# Side-chain chemistry of a minibinder against the STT4 helical domain

The site on the PIK helical domain of STT4, a phosphatidylinositol 4-kinase from Saccharomyces cerevisiae, posed a problem of mixed chemistry. Its leucines and aromatic rings lay among charged and polar groups, so a binder had to cover nonpolar surface without stranding those groups away from water or a partner.

Target sequence: KIEGADSNELTSDIVEATFAKDPTLAINLLQRCYSKKAEDVLVGLVAKHALMCVGSPSALDLFIKGSHLSSKKDLHATLYWAPVSPLKSINLFLPEWQGNSFILQFSIYSLESQDVNLAFFYVPQIVQCLRYDKTGYVERLILDTAKISVLFSHQIIWNMLANCYKDDEGIQEDEIKPTLDRIRER

Starting 94-residue minibinder: MVEFEYYGRRYVAIYDEEREEVSLYKIVDGERRLIGIYDYDDFILEVYHDGELVDIADLGSKERPFIIEDEELLDIALETATALFKAERLIHTQ

Co-folded model of the target and the binder:
Amino acid sequence: KIEGADSNELTSDIVEATFAKDPTLAINLLQRCYSKKAEDVLVGLVAKHALMCVGSPSALDLFIKGSHLSSKKDLHATLYWAPVSPLKSINLFLPEWQGNSFILQFSIYSLESQDVNLAFFYVPQIVQCLRYDKTGYVERLILDTAKISVLFSHQIIWNMLANCYKDDEGIQEDEIKPTLDRIRER
Amino acid sequence: MVEFEYYGRRYVAIYDEEREEVSLYKIVDGERRLIGIYDYDDFILEVYHDGELVDIADLGSKERPFIIEDEELLDIALETATALFKAERLIHTQ
């Protein structure tokens, strides 16, 4: 017979106490004993205490979830945040974040922290981000990286040509072509 | 004071604690040329090119940090902002 003895329930008090000691541990605990309430508490804690969390890549997802309510000061913490995985970094180029200079610059920094050879696996995804690139940060990342890596340059050009071809019988997808032309000039 | 290289370009960033500002310089032919001044209080980046102020960017904006219409000037502002973020990480991780 069971009552009140849900041994896996993660309470707000446990989350808060764990967070104060180690934000990474609190987030890992959420993964093991997920509840929506615990997640909401952590989102609030990360938003309030962003600078405590900048050493934790795992806290970034929670920070981003709360970022639409964040002040400029809270967003500034992204300048100090530890890098995240390449896929998580690329997802920050999605349209939701376009125009947010702090988040976009964090994404660029995080990708640049990866081994250049590892970044080659994500060339198609990076090229697709040009379609959402309102501010120009994605284009600048591509151009700068192409300057220092011949292999990256070739992979980018090939992928851009393939995407232009896929969009129609003719060459043009306009969002990508201006960047392709700049790479060829360089 | 922090000196660094970023994609083959050399920069110097000088933090002024009293004014809570970072002055960012690009090294061109051995000379420091001012390219930006960043204010921590309001997150405003002044972008300079050839000694002239070309943009006042709100890096805290969630929608439009740069208002520049000219493609060449926008590229300059993006370079300056990117170098600033690199400098910021170096200043605070020393």

All structures were computed models, and the binding outcomes were predicted from them rather than measured. Each variant carried substitutions in the binder and was compared with its parent, the best design up to that point.

## 1. Positions 43 and 82

With leucine in place of Phe43 and asparagine in place of Thr82, the binder formed a stronger predicted interaction and became the parent. Leu43, on a strand, kept the ring's contacts with target Lys72, His76 and Phe102 but lost Lys73. On the binder's helix, Asn82 hydrogen-bonded to target Gln105, as threonine had, and also reached Tyr137. This comparison could not divide the credit.

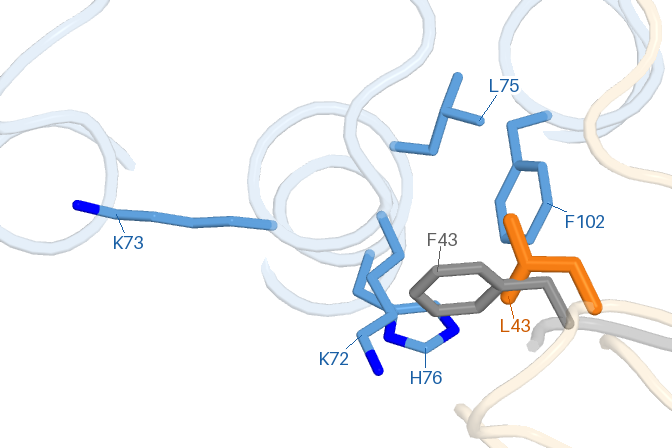
Leucine in place of Phe43 near target Lys72, His76 and Phe102, with the old side chain gray, the new one orange and target residues blue. The close-ups each come from a single predicted structure, whose polar contacts are dashed; the description keeps to bonds found in a majority of the models.

## 2. Positions 63, 89 and 92

The variant with asparagine in place of Glu63, methionine in place of Arg89 and isoleucine in place of His92 was predicted to bind far less tightly and was dropped. In the parent's helix, Arg89 lay against target Leu79 and Tyr109 and hydrogen-bonded to Gln105, while His92 met target Tyr80. Loop residue Glu63 only grazed target Gln98 and Gly99. The variant could not be placed reliably on the target, so the cause remained uncertain.

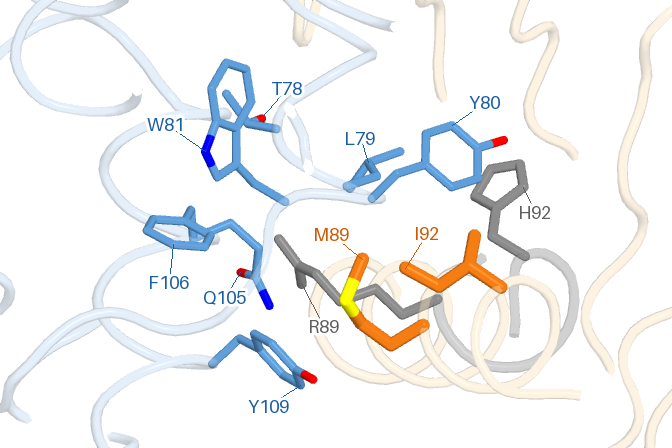
Methionine in place of Arg89 and isoleucine in place of His92, near target Leu79, Tyr80 and Tyr109.

## 3. Position 82

Predicted binding with threonine in place of Asn82 was probably impaired, and asparagine stayed. Threonine touched target Gln105 and Tyr137 but lacked the hydrogen bond to Gln105. It had made that bond in the starting design, so asparagine's longer amide side chain may simply have made it more readily.

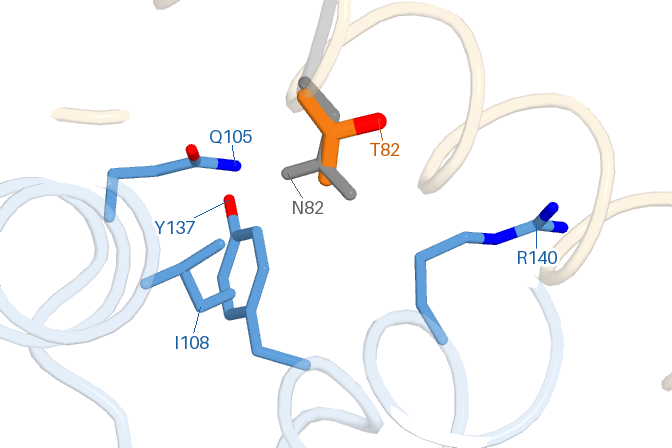
Threonine in place of Asn82, near target Gln105 and Tyr137.

## 4. Position 7

With methionine in place of Tyr7, the binder fell far short of the parent in predicted binding and was set aside. The loop tyrosine had hydrogen-bonded to target Glu112 and rested against Glu112, Asp144 and Ile148. Methionine kept only Asp144, and binder Arg9 lost its salt bridge to that residue. A flexible chain apparently could not replace the broad, rigid ring.

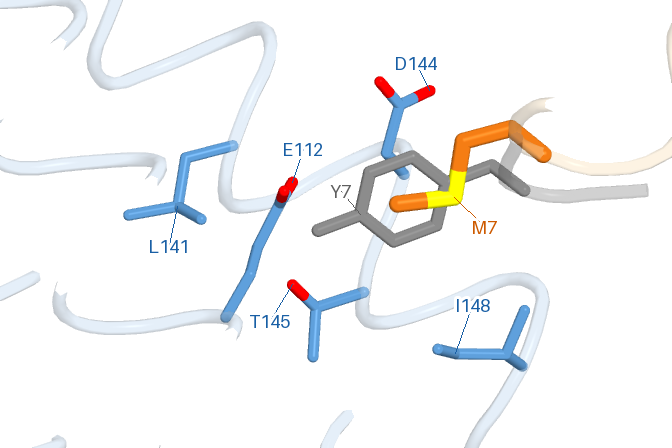
Methionine in place of Tyr7, near target Glu112, Asp144 and Ile148.

## 5. Positions 79, 82 and 92

Glutamine in place of Glu79, with phenylalanine in place of both Asn82 and His92, left predicted affinity far lower, and the parent stood. Phe82 contacted target Ile108, Tyr137, Arg140 and Leu141 but gave up the bond to Gln105. Along the same helix, Gln79 leaned more on target Arg140, and Phe92 nearly lost target Tyr80. A bulky ring in a polar position may have been costly, though it was not tested alone.

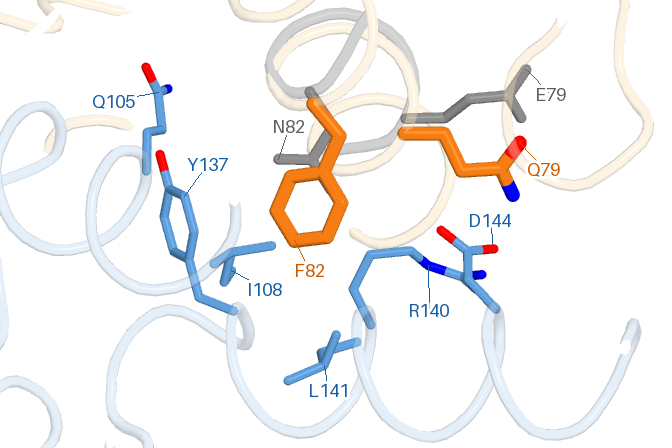
Phenylalanine in place of Asn82 and glutamine in place of Glu79, near target Gln105, Tyr137 and Arg140.

## 6. Positions 7, 81 and 92

Given phenylalanine in place of Tyr7, serine in place of Ala81 and alanine in place of His92, the binder was expected to bind about as tightly as the parent, which was retained. Phe7 lost the bond to target Glu112 but lay against Asp144, Thr145 and Ile148. Ser81 hydrogen-bonded to target Tyr137, which alanine had scarcely reached, and Ala92 still met target Tyr80. The ring at position 7 may have mattered more than its hydroxyl, unless the other substitutions masked a loss.

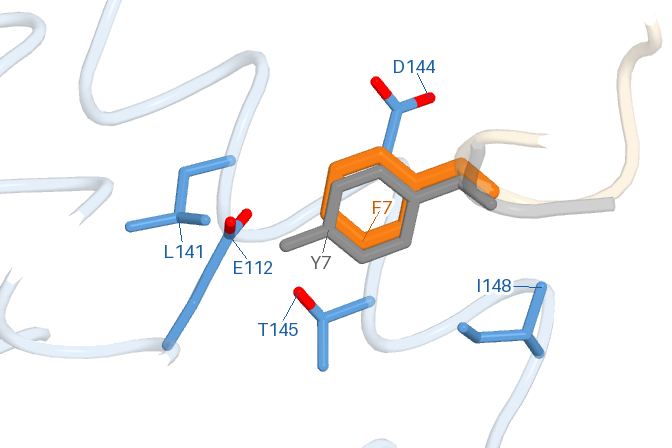
Phenylalanine in place of Tyr7, near target Glu112, Thr145 and Ile148.

## 7. Positions 43, 92 and 93

Carrying phenylalanine in place of Leu43, alanine in place of His92 and arginine in place of Thr93, the binder formed a stronger modelled interaction and became the parent. Phe43 regained target Lys73, and Ala92 maintained contact with target Tyr80. At the helix end, where threonine had no consistent partner, Arg93 hydrogen-bonded to target Tyr109. Arginine's reach was a plausible contributor, but no variant isolated it.

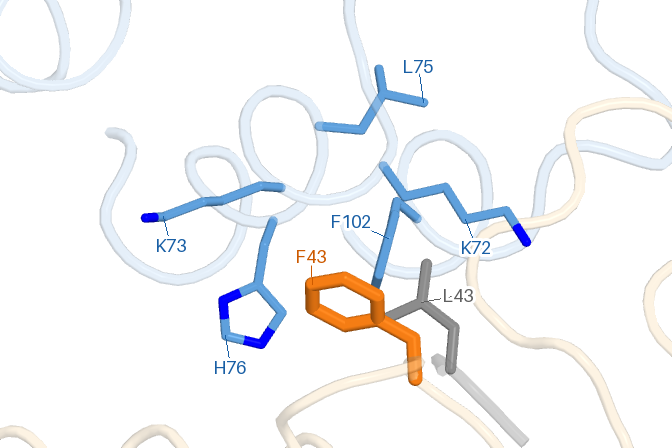
Phenylalanine in place of Leu43, near target Lys73, His76 and Phe102.

## 8. Positions 7 and 88

The variant with arginine in place of Tyr7 and leucine in place of Glu88 was computed to bind less tightly and was not kept. Arg7 formed salt bridges with target Glu112 and Asp144 but lost Ile148, and binder Arg9 lost its own bridge to target Asp144. Leu88 touched target Leu79, as glutamate had. The new charge pairs may not have repaid the loss of aromatic packing.

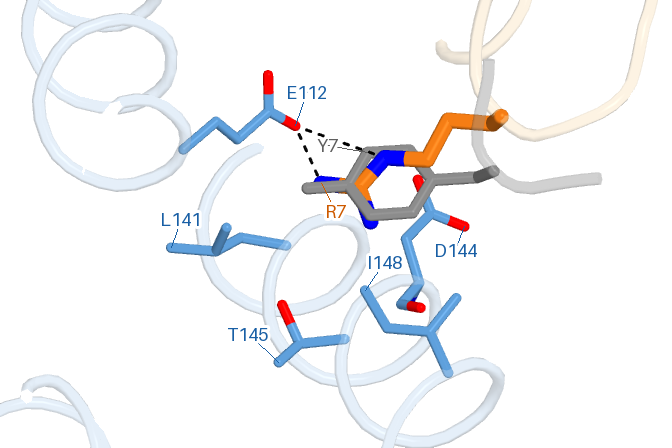
Arginine in place of Tyr7, near target Glu112, Asp144 and Ile148.

## 9. Positions 43 and 62

With leucine in place of Phe43 and asparagine in place of Lys62, predicted binding was roughly preserved, and the parent stayed. Leu43 met the same target residues as the ring. Loop residue Lys62 had touched target Leu75 and hydrogen-bonded to the backbone of Ser67, His68 and Ser70, whereas asparagine bonded to target Asn100.

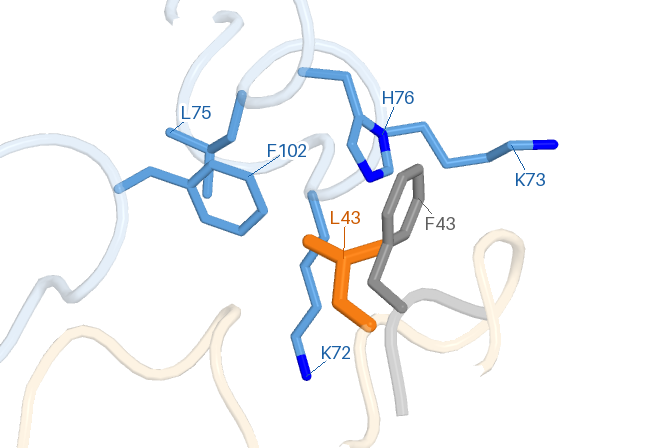
Leucine in place of Phe43, near target Lys72, Lys73, His76 and Phe102.

## 10. Position 62

With valine in place of Lys62, the binder performed much like the parent in predicted binding and did not replace it. Valine lost the backbone hydrogen bonds and merely brushed target Leu75, Gln98, Gly99 and Asn100. Those bonds were presumably worth little, as is common when a flexible lysine competes with water.

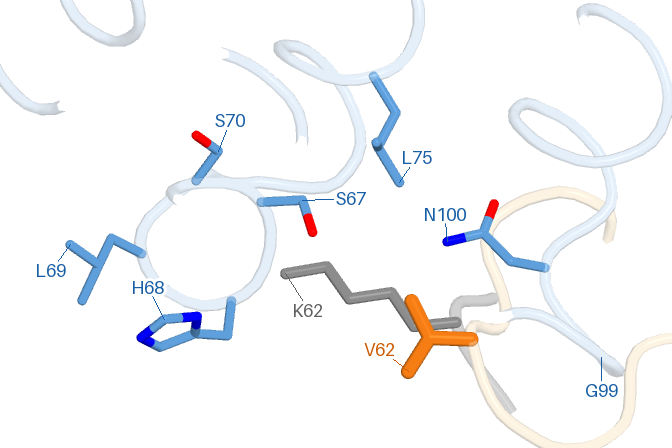
Valine in place of Lys62, near target Ser67, His68, Ser70 and Leu75.

## 11. Position 82

Lysine in place of Asn82 left predicted affinity lower and was rejected. It formed salt bridges with target Glu112 and Asp144 and lay along Ile108, Tyr137 and Arg140. However, target Gln105 lost its hydrogen bonds to both binder position 82 and binder Arg89. A compact, neutral partner for that glutamine seemed preferable to added charge pairs.

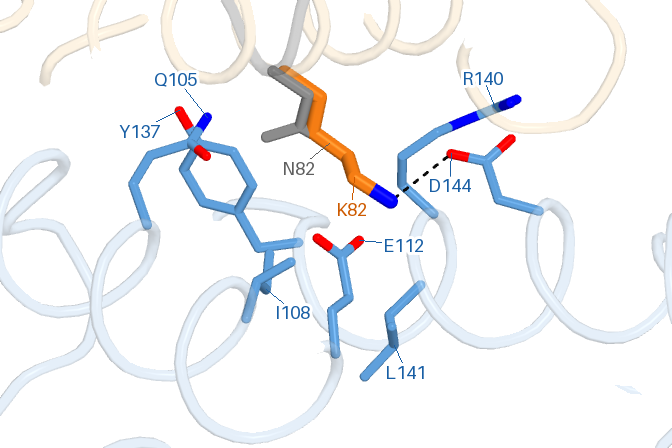
Lysine in place of Asn82, near target Gln105, Glu112 and Asp144.

## 12. Position 88

Given leucine in place of Glu88, the binder was expected to bind more tightly and became the parent. Both side chains reached from the helix to target Leu79, but leucine likely offered a better nonpolar match, with no charge to strip of water. This result also implicated Arg7 in the decline of variant 8.

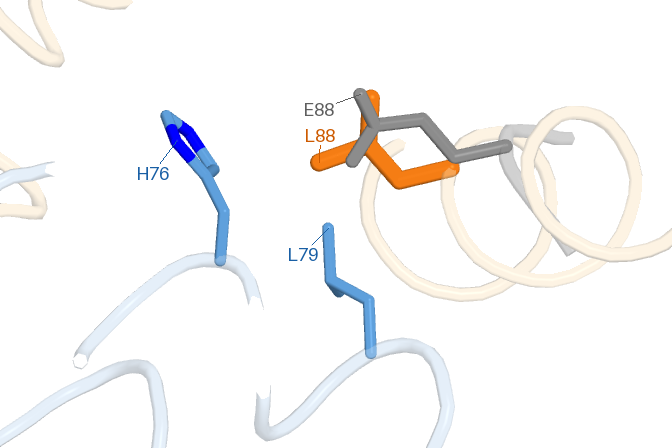
Leucine in place of Glu88, near target His76 and Leu79.

## 13. Positions 40 and 62

With phenylalanine in place of Tyr40 and glycine in place of Lys62, the modelled interaction about matched that of the parent, which was kept. Either ring at loop position 40 rested on target His76, suggesting a dispensable hydroxyl. Gly62 gave up a backbone bond to target His68 and contact with Ser70 at no evident cost.

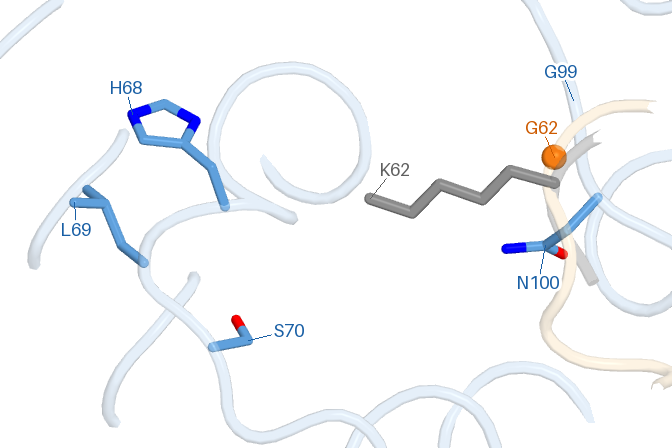
Glycine in place of Lys62, near target His68, Ser70 and Asn100.

## 14. Positions 43, 48 and 81

The variant with leucine in place of Phe43, phenylalanine in place of Tyr48 and aspartate in place of Ala81 was predicted to bind about as tightly as the parent and was not adopted. Leu43 kept the ring's partners and added target Lys73, while neither residue at strand position 48 engaged the target consistently. Asp81 gained hydrogen bonds to target Gln105 and Tyr137, and the contacts did not explain why no benefit followed.

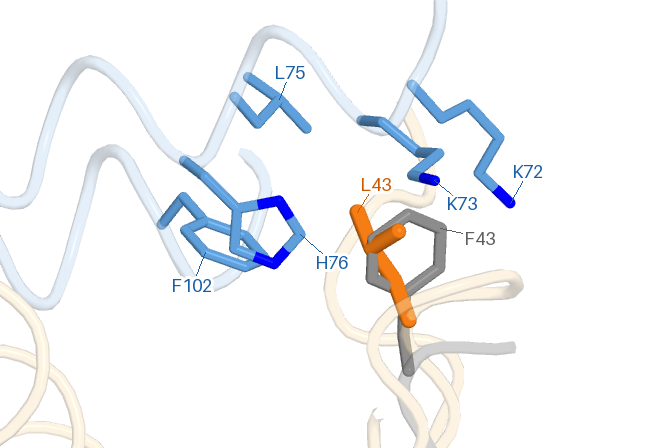
Leucine in place of Phe43, near target Lys73, Leu75, His76 and Phe102.

## 15. Position 71

Predicted binding with arginine in place of Glu71 was essentially preserved, and glutamate stayed. This helix position traded a salt bridge with target Arg182 for one with target Glu139, while placing a like charge near Arg182. Having partners of both signs nearby may have made the reversal tolerable.

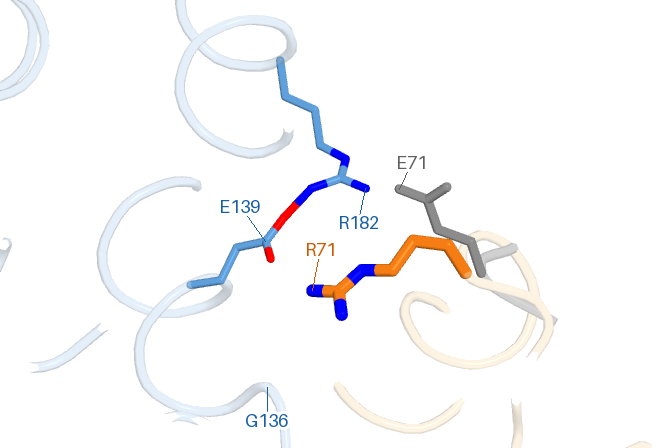
Arginine in place of Glu71, near target Glu139 and Arg182.

## What the predictions favored

Variant 12 was the best overall, with a confidently modelled interface and far better predicted binding than the start. It carried asparagine in place of Thr82, leucine in place of Glu88, alanine in place of His92 and arginine in place of Thr93.

Final sequence: MVEFEYYGRRYVAIYDEEREEVSLYKIVDGERRLIGIYDYDDFILEVYHDGELVDIADLGSKERPFIIEDEELLDIALETANALFKALRLIARQ

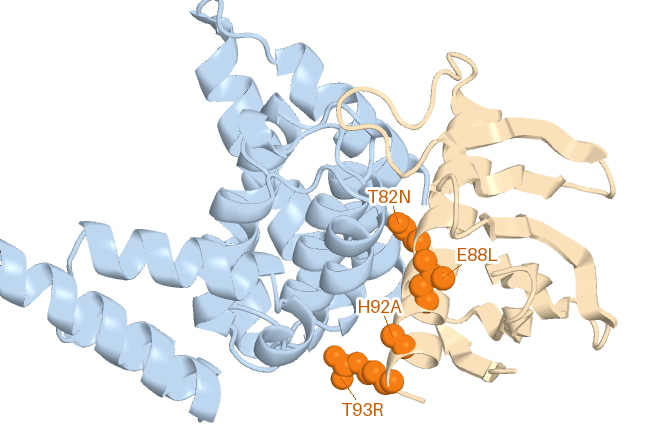
The final complex, with the target pale blue, the binder pale orange and side chains that differ from the start as orange spheres.

The predictions favored an aromatic ring at binder position 7 against target Asp144 and Ile148, a small neutral hydrogen-bonding residue at 82 facing target Gln105, and leucine at 88 against target Leu79. Binder Arg89 and Arg93 near target Tyr109, and Ala92 against target Tyr80, had support only from combined substitutions. Binder Phe85 sat against target Leu79 and Phe102 but was never varied.

Binder position 43 accepted leucine or phenylalanine, 62 tolerated several side chains, and 71 took either charge. The predictions argued against flexible, nonaromatic residues at 7, bulky or positively charged ones at 82, and glutamate at 88. Added salt bridges were no guarantee of tighter predicted binding.